# Shaping a minibinder for a CGNR zinc finger protein

The target is a CGNR zinc finger domain-containing protein from Hyphomicrobiales.

Target sequence: MSVSWINDLIDRYGMTYPRAITERDITERDRDRLHEIAKEFRVIFSMPQDELANFSNAVLEKTRFSPRIMNHGGSGWHIHYYDDFSFDERIRSNTAMSIMSLIIHGEAGRLKTCKAETCGNVFVDTTRNASKVYCDVKTCGNRAHVANFRAKAQNSTPF

Starting binder sequence: SYTEEEDKEAERVIIEGNLLYLKYLIVQNRERRDKSSSDEEREEIERQIEELERMFKEAMEKLKEVNQ

In silico complex, binder last:
Amino acid sequence: MSVSWINDLIDRYGMTYPRAITERDITERDRDRLHEIAKEFRVIFSMPQDELANFSNAVLEKTRFSPRIMNHGGSGWHIHYYDDFSFDERIRSNTAMSIMSLIIHGEAGRLKTCKAETCGNVFVDTTRNASKVYCDVKTCGNRAHVANFRAKAQNSTPF
Amino acid sequence: SYTEEEDKEAERVIIEGNLLYLKYLIVQNRERRDKSSSDEEREEIERQIEELERMFKEAMEKLKEVNQ
């Protein structure tokens, strides 16, 4: 994973509402954390709804945003949101809140795994009717169609 | 270290998570707009929704690039 890839990803998350990720130097530890997140996220796409709810609650319990009232430097009492969390903790929290919303709206079925035999990519189905079967119709969908057509042509002799 | 394929797979999954979060924010803001009684507040929320939808489109385009 290149430094450019990591910087681009952080910039996108830093632009999401609410703003959560700072513009600090990227480390090799940050790259490792992103790979750990990816492994965790892959699992949620195949979780039954009860496990998905438990996962989301556990994430939010661990990654507490704790606003504090402070009066440092004599500037008067004010509320601080200390973003002491690394960007990976923020990404996990954002995903957990998103999952809770999916469950509440009856949309957990939009978390899918690609049906293409050799792919197995996980994806969010954003189609109107939640009818997407492949992560990318132009690649995995076409590959499956060609394979099915060839199998039918070769094996659909009268028998 | 990580192979190029492992990096691409991680990037794909993280972008999918970002799409999920952007969709969540859009839904939340649509609900805020629908509950608002102020024309001025609704217009501001609508501008926020438009920005989120733009970000969603950009993430979808990035996902297509990674899939190539």

All structures and outcomes here are computed rather than measured, so read every binding effect as a prediction.

## 1. D7E, A10T, V13I and N18Y

On the binder's first helix, Asp7 contacts target Met1, Arg31 and His35, and Ala10 touches target His35. Binder Val13 meets target Ala38, Phe41 and Val122, while binder Asn18 meets target Tyr13. What happens to binding in this variant?

Prediction: It likely goes up. Glu7 keeps the salt bridge to target Arg31, Thr10 hydrogen-bonds to target His35, Ile13 adds target Arg42, and Tyr18 adds target Trp5, Leu9 and Arg12. Larger side chains may fill the interface better, though no replacement can be credited alone. This becomes the parent sequence, on which new variants are built.

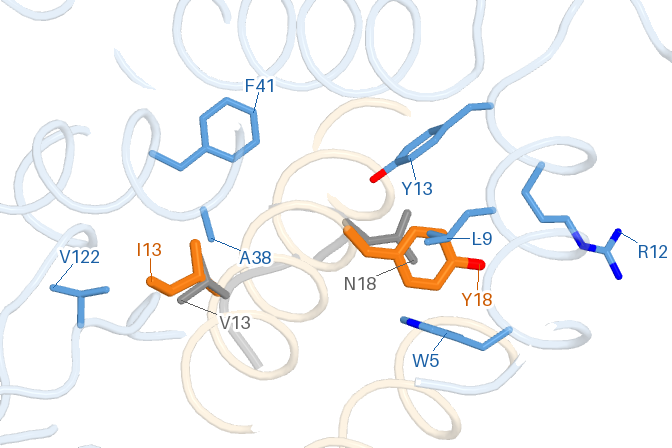
V13I and N18Y, with old side chains gray and new ones orange, near target Trp5, Tyr13 and Phe41 in blue. Here and below, any dashes link polar atoms that lie close in one sampled model; a bond that most other predictions lack is treated as absent in the text.

## 2. F56W

Phe56, on the binder's second helix, rests against target Thr126. What does F56W do to binding?

Prediction: Nothing notable; modelled binding holds steady. Trp56 touches the same threonine, so the larger ring apparently finds nothing more to grip. The parent sequence stays.

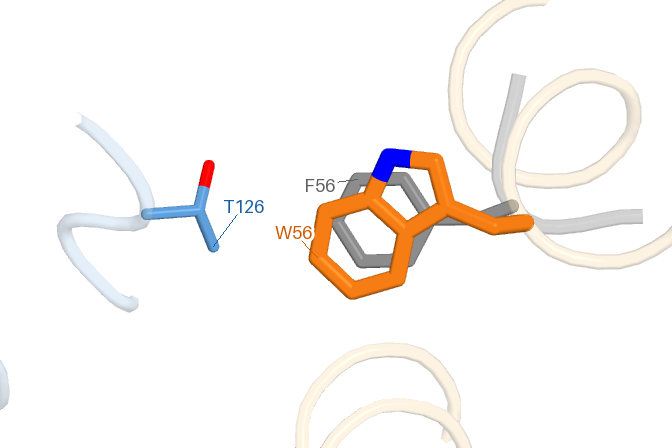
F56W beside target Thr126.

## 3. Y2W

Tyr2, in the binder's opening loop, hydrogen-bonds to target Asp32 and lies against it and target His35. Would you expect Y2W to strengthen, weaken or preserve binding?

Prediction: Preserve it, by this estimate. Trp2 retains the hydrogen bond and the histidine contact, suggesting that either aromatic ring serves. Tyr2 is kept.

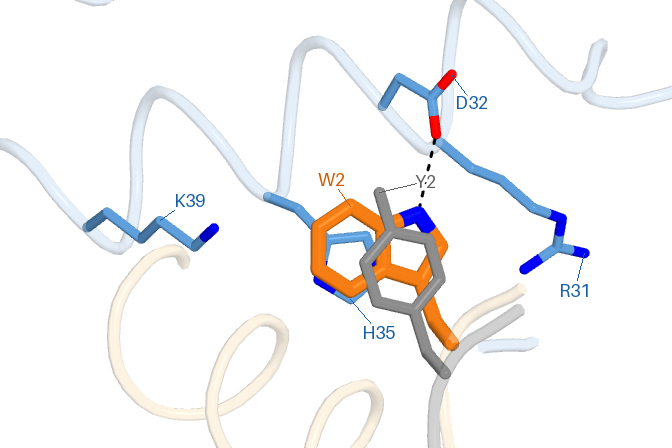
Y2W near target Asp32 and His35.

## 4. F56L

Binder Phe56 has target Thr126 as its partner. What happens to binding in the F56L variant?

Prediction: It likely stays put. Leu56 makes no lasting contact with the target, which suggests that the ring contributes little. The parent sequence is unchanged.

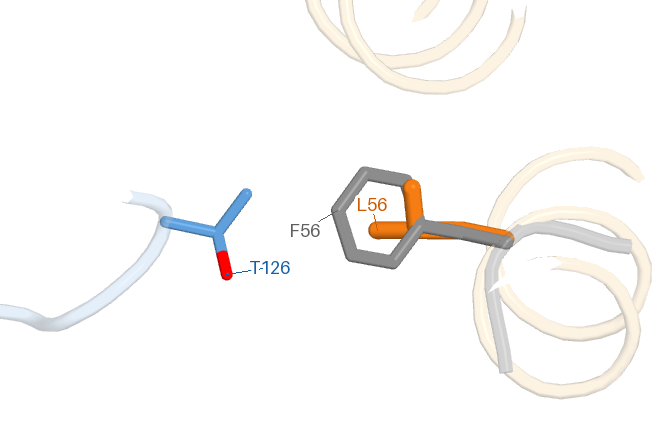
F56L beside target Thr126.

## 5. Y18E

Binder Tyr18 spreads across target Trp5, Leu9, Arg12 and Tyr13. What does Y18E do to binding?

Prediction: Computed binding holds steady. Glu18 still touches target Arg12 and Tyr13 and forms a salt bridge with the arginine, perhaps offsetting the lost hydrophobic packing. Tyr18 stays.

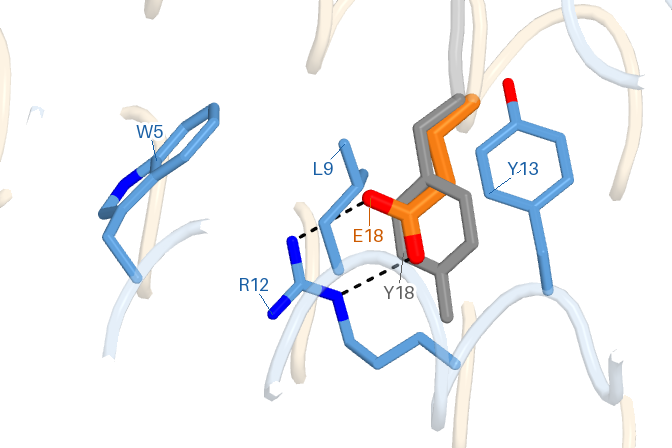
Y18E near target Trp5, Leu9, Arg12 and Tyr13.

## 6. K62F

Lys62, on the binder's second helix, leans on target Trp5. By your best estimate, does K62F strengthen, weaken or preserve binding?

Prediction: It is expected to preserve it. Phe62 reaches target Trp5 and Arg12, while binder Tyr18 loses target Leu9, so gains and losses may cancel. The replacement is not kept.

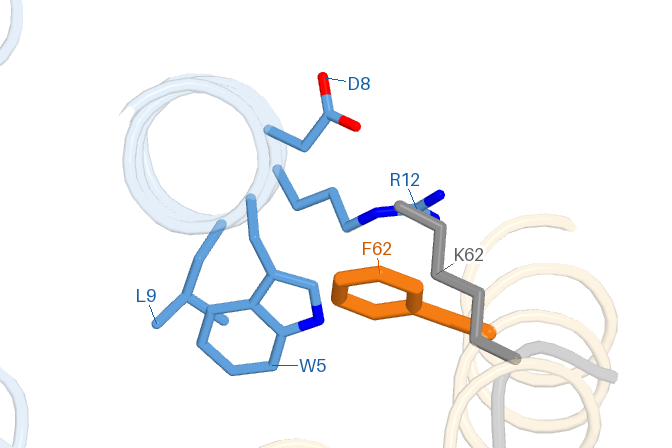
K62F near target Trp5 and Arg12.

## 7. E6L, E9Q, I15L and Y21F

Binder Glu6 grazes target His35, and Glu9 forms a salt bridge with target Arg42. Binder Ile15 touches target Trp5, and Tyr21 meets target Tyr13 and Asn94. What happens to binding in this variant?

Prediction: It likely goes down. Leu6 settles against target His35 and Phe21 keeps the tyrosine's partners, but Gln9 and Leu15 disengage, as does binder Tyr2. Those losses together may explain the decline. The parent sequence stands.

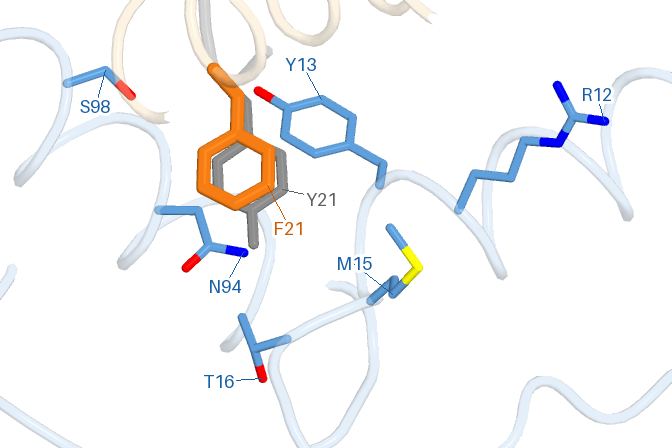
Y21F near target Tyr13 and Asn94.

## 8. E6D, E9F, Y21W and Y24Q

Binder Glu6, Glu9 and Tyr21 start with the contacts just described, while binder Tyr24 covers target Met97, Ser98 and Ser101. What do these replacements do to binding?

Prediction: They weaken modelled binding. Asp6 remains peripheral, Phe9 lies along target Ala38, Lys39 and Arg42, and Trp21 reaches target Met97. Gln24 retains only target Ser101. The new aromatic packing may not repay the lost salt bridge and the coverage by Tyr24. None is kept.

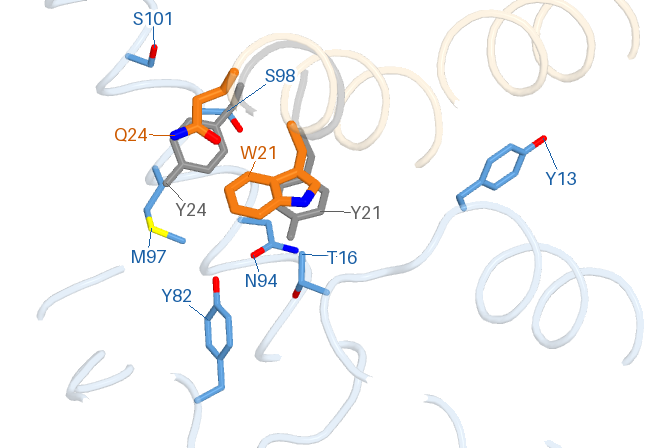
Y21W and Y24Q near target Asn94, Met97 and Ser101.

## 9. Y24M

The ring of binder Tyr24 lies on a target helix at Met97, Ser98 and Ser101. Is Y24M likely to strengthen, weaken or preserve binding?

Prediction: Preserve it, by this estimate. Met24 covers the same residues, so reach and nonpolar surface seem to matter more than aromaticity. Tyr24 remains.

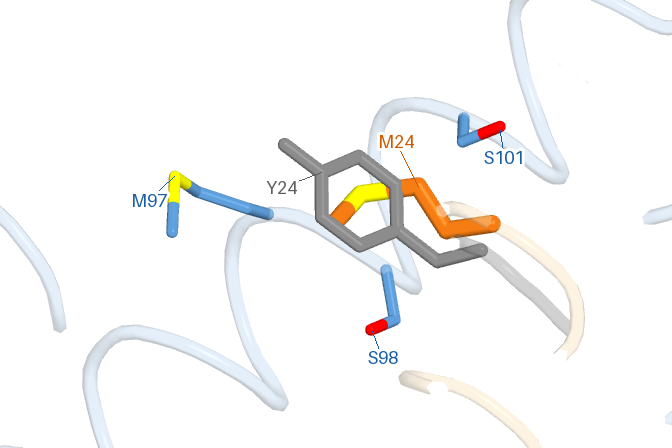
Y24M against target Met97, Ser98 and Ser101.

## 10. I15V

Binder Ile15 sits against target Trp5, and valine is one carbon smaller. What happens to binding in the I15V variant?

Prediction: It likely goes down. The binder shifts, and Val15 touches target Tyr13 instead. Isoleucine's shape may help seat the helix against the tryptophan. Ile15 is retained.

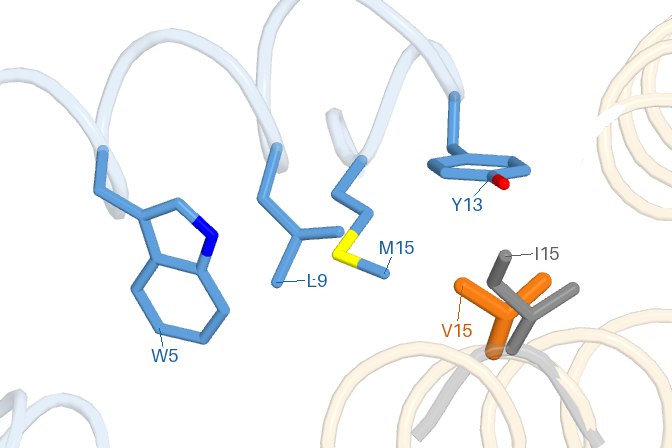
I15V near target Trp5 and Tyr13.

## 11. E9W, E16Y, G17S and L20T

Binder Glu9 pairs with target Arg42, and Glu16 touches target Phe123 and hydrogen-bonds to the target Val124 backbone. Binder Gly17 scarcely reaches target Tyr13 and Thr95, while binder Leu20 meets target Ser98, Leu102 and Val124. What do these replacements do to binding?

Prediction: They weaken computed binding. The binder moves, and although Ser17 hydrogen-bonds to target Tyr13 and Thr95, Trp9 forfeits the salt bridge, Tyr16 loses the backbone bond, and Thr20 keeps only target Val124. Any of these could contribute. The parent sequence stays.

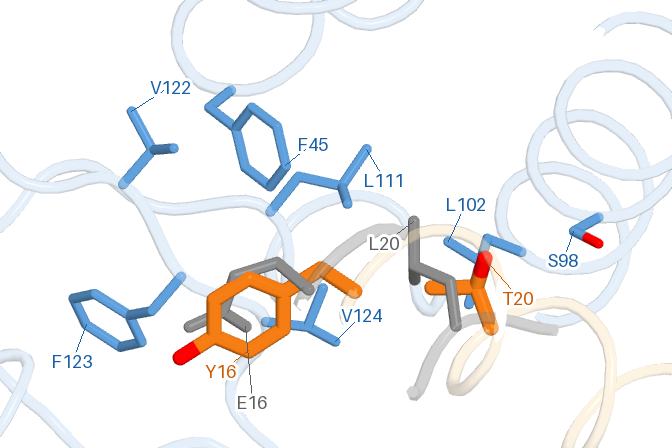
L20T and E16Y near target Leu102, Phe123 and Val124.

## 12. Y2F, E11R, I13V and E16L

Binder Tyr2 hydrogen-bonds to target Asp32, and Glu11 touches target Met1. Binder Ile13 meets target Ala38, Phe41, Arg42 and Val122, while binder Glu16 bonds to target Val124. Would you expect stronger, weaker or preserved binding?

Prediction: Preserved, by this estimate. Phe2 packs without the hydrogen bond, Arg11 turns to target Trp5, and Val13 loses target Val122. Leu16 covers target Phe45 and Val122 through Val124, hydrophobic packing that may compensate for the missing backbone bond. Nothing is carried forward.

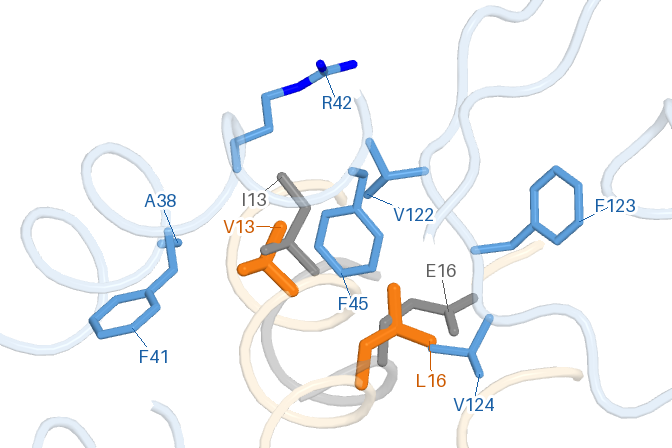
I13V and E16L near target Phe41, Phe45 and Val122.

## 13. E7K

Binder Glu7 forms a salt bridge with target Arg31. What happens to binding in the E7K variant?

Prediction: It likely goes down sharply. The binder repositions, Lys7 lands on target Trp5, and binder Tyr2 leaves target Asp32 and His35. Reversing the charge probably turns attraction to the arginine into repulsion, unseating this end of the helix. Glu7 stays.

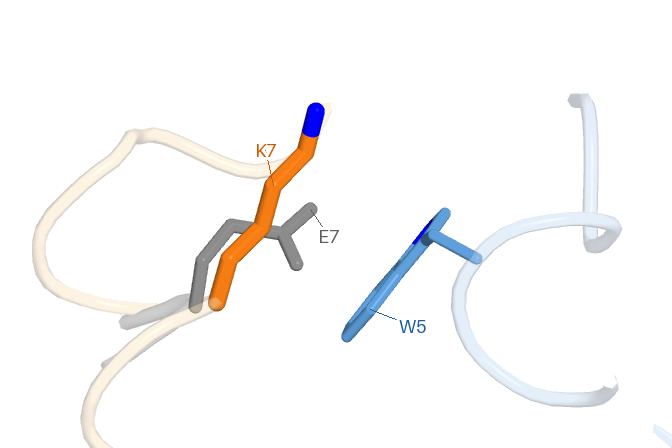
E7K near target Trp5, with the old binder superimposed on the new pose.

## 14. T10I, I14F, K62R and N67Y

Binder Thr10 hydrogen-bonds to target His35, and Ile14 nestles against target Leu34 and Ile37. On the binder's second helix, Lys62 touches target Trp5 and Asn67 skims target Asp136. What do these replacements do to binding?

Prediction: They greatly weaken modelled binding. The binder shifts, and its Glu7 loses the salt bridge. Ile10 meets target Trp5 and Leu34, Phe14 moves to a patch including target Leu9 and Phe87, Arg62 hardly engages, and Tyr67 reaches target Asn121 and Val122. Added bulk and the lost hydrogen bond may displace the helix. The variant is dropped.

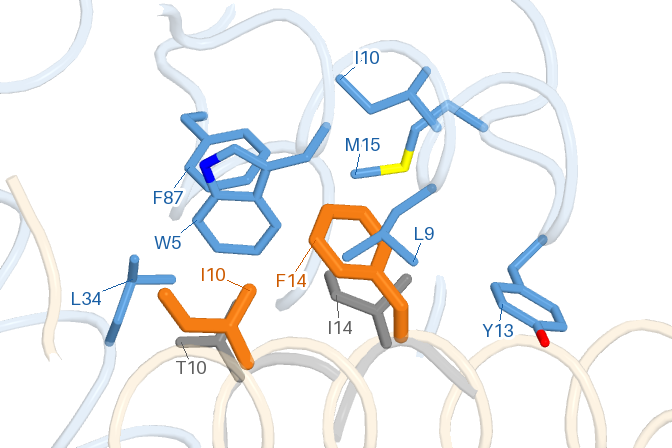
I14F and T10I near target Trp5, Leu9 and Leu34, with the old binder superimposed on the new pose.

## 15. E9L, T10S, I13Y and Y21R

Binder Glu9 and Ile13 both contact target Arg42, and binder Thr10 meets target Leu34, His35 and Ala38. Binder Tyr21 touches target Tyr13 and Asn94. Is this variant likely to strengthen, weaken or preserve binding?

Prediction: Weaken it substantially, by this estimate. Leu9 cannot form the salt bridge, Ser10 keeps only target His35, and Arg21 only target Asn94. New hydrogen bonds from binder Tyr13 to target Asn121 and Val122 apparently do not compensate. The parent sequence stands.

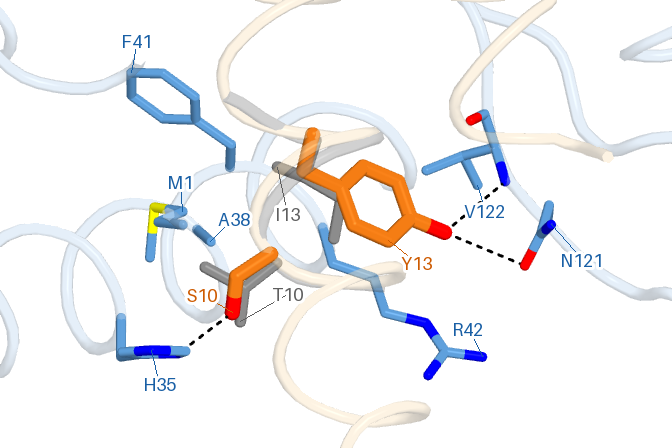
I13Y and T10S near target His35, Arg42 and Asn121.

## 16. G17L

Binder Gly17, midway along the first helix, only brushes target Tyr13 and Thr95. What happens to binding in the G17L variant?

Prediction: It likely goes up. Leu17 reaches target Phe41 and Phe45, although binder Ile13 gives up its contact with the former. Leucine probably fills a hydrophobic space that glycine leaves empty, and it also favors helix formation. This variant becomes the parent sequence.

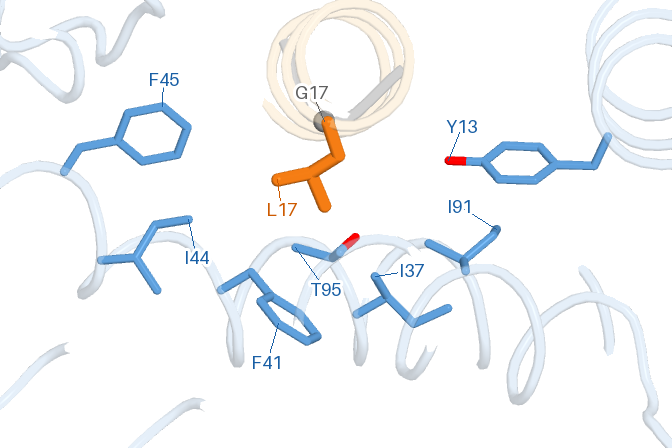
G17L near target Phe41, Phe45 and Thr95.

## 17. E6I, R12S, L17W and K62I

Binder Glu6 grazes target His35, and binder Arg12 touches target Asn121. Binder Leu17 meets target Phe41 and Phe45, and binder Lys62 meets target Trp5. What do these replacements do to binding?

Prediction: They greatly weaken computed binding. Ile6 touches target His35, Ser12 disengages, and Ile62 moves to target Arg12 and Tyr13. Trp17 leaves target Phe45 and extends toward target Ile91 and Thr95. The binder shifts, losing its Glu7 salt bridge. Tryptophan may be too bulky here, though its effect is not isolated. None is kept.

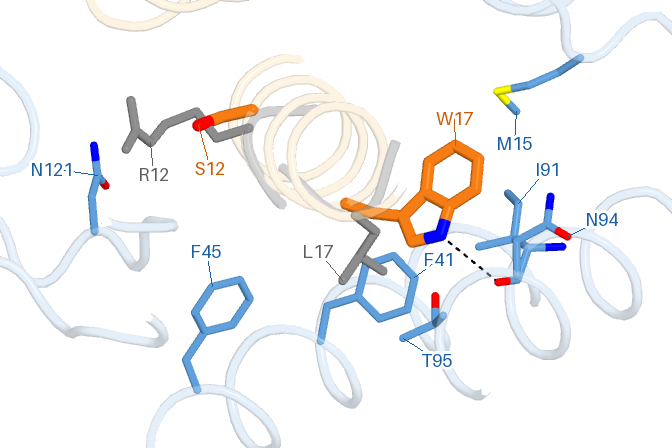
L17W and R12S near target Phe41, Thr95 and Asn121.

## 18. T10A, E11K, Y18H and E31K

Binder Thr10 hydrogen-bonds to target His35 and packs around it, while binder Glu11 touches target Trp5. Binder Tyr18 meets target Arg12 and Tyr13, and binder Glu31 hydrogen-bonds to target His105. What is your best estimate: stronger, weaker or preserved binding?

Prediction: Likely preserved. Ala10 merely touches target His35, but Lys11 reaches target Met1 and Trp5, His18 bonds to the target Tyr13 backbone, and Lys31 still bonds to target His105. These contacts may balance the loss of threonine. The parent sequence stays.

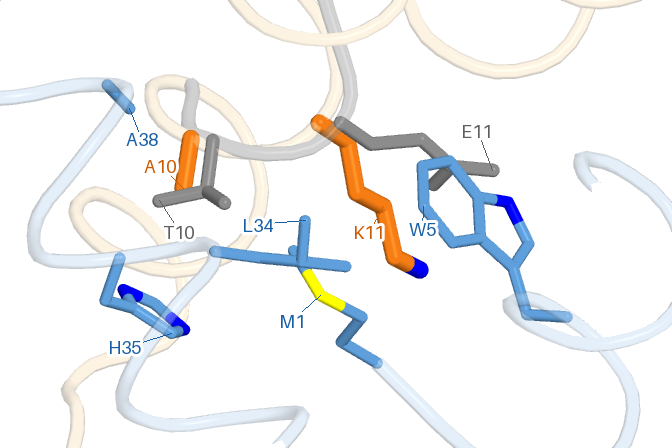
T10A and E11K near target Met1, Trp5 and His35.

## What this target wants from a binder

The best predicted design is variant 16, which carries D7E, A10T, V13I, G17L and N18Y.

Final binder sequence: SYTEEEEKETERIIIELYLLYLKYLIVQNRERRDKSSSDEEREEIERQIEELERMFKEAMEKLKEVNQ

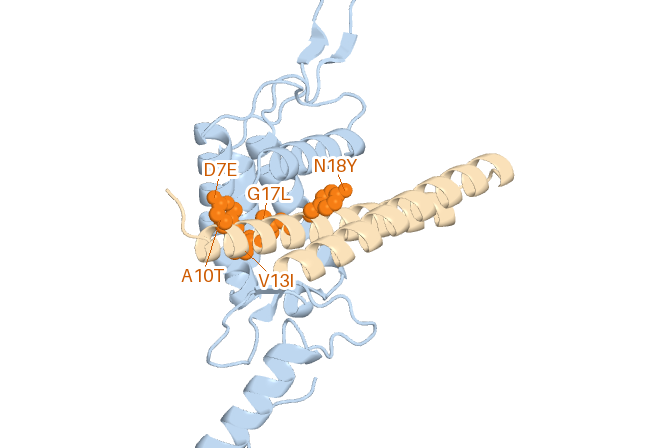
The final complex, with the target pale blue, the binder pale orange and side chains that differ from the start as orange spheres.

The predictions favor an interface carried by the binder's first helix. Single replacements give the clearest guidance: an acidic residue at position 7 facing target Arg31, isoleucine at 15 against target Trp5, and leucine at 17 against target Phe41 and Phe45.

Combined replacements suggest, less firmly, keeping medium-sized aliphatic side chains at binder positions 13, 14 and 20, and glutamate at 9 opposite target Arg42. Every variant that replaces binder Glu9 or Tyr21 is predicted to bind less well, but always alongside other changes.

The predictions leave more freedom elsewhere in the binder: tyrosine or tryptophan at 2, tyrosine or glutamate at 18, and tyrosine or methionine at 24. Single replacements at 56 and 62 make little difference. The models disfavor a positive charge at 7, a shorter side chain at 15 and, more tentatively, large aromatic rings at 13, 14 or 17, where extra contacts may come at the cost of the helix's fit.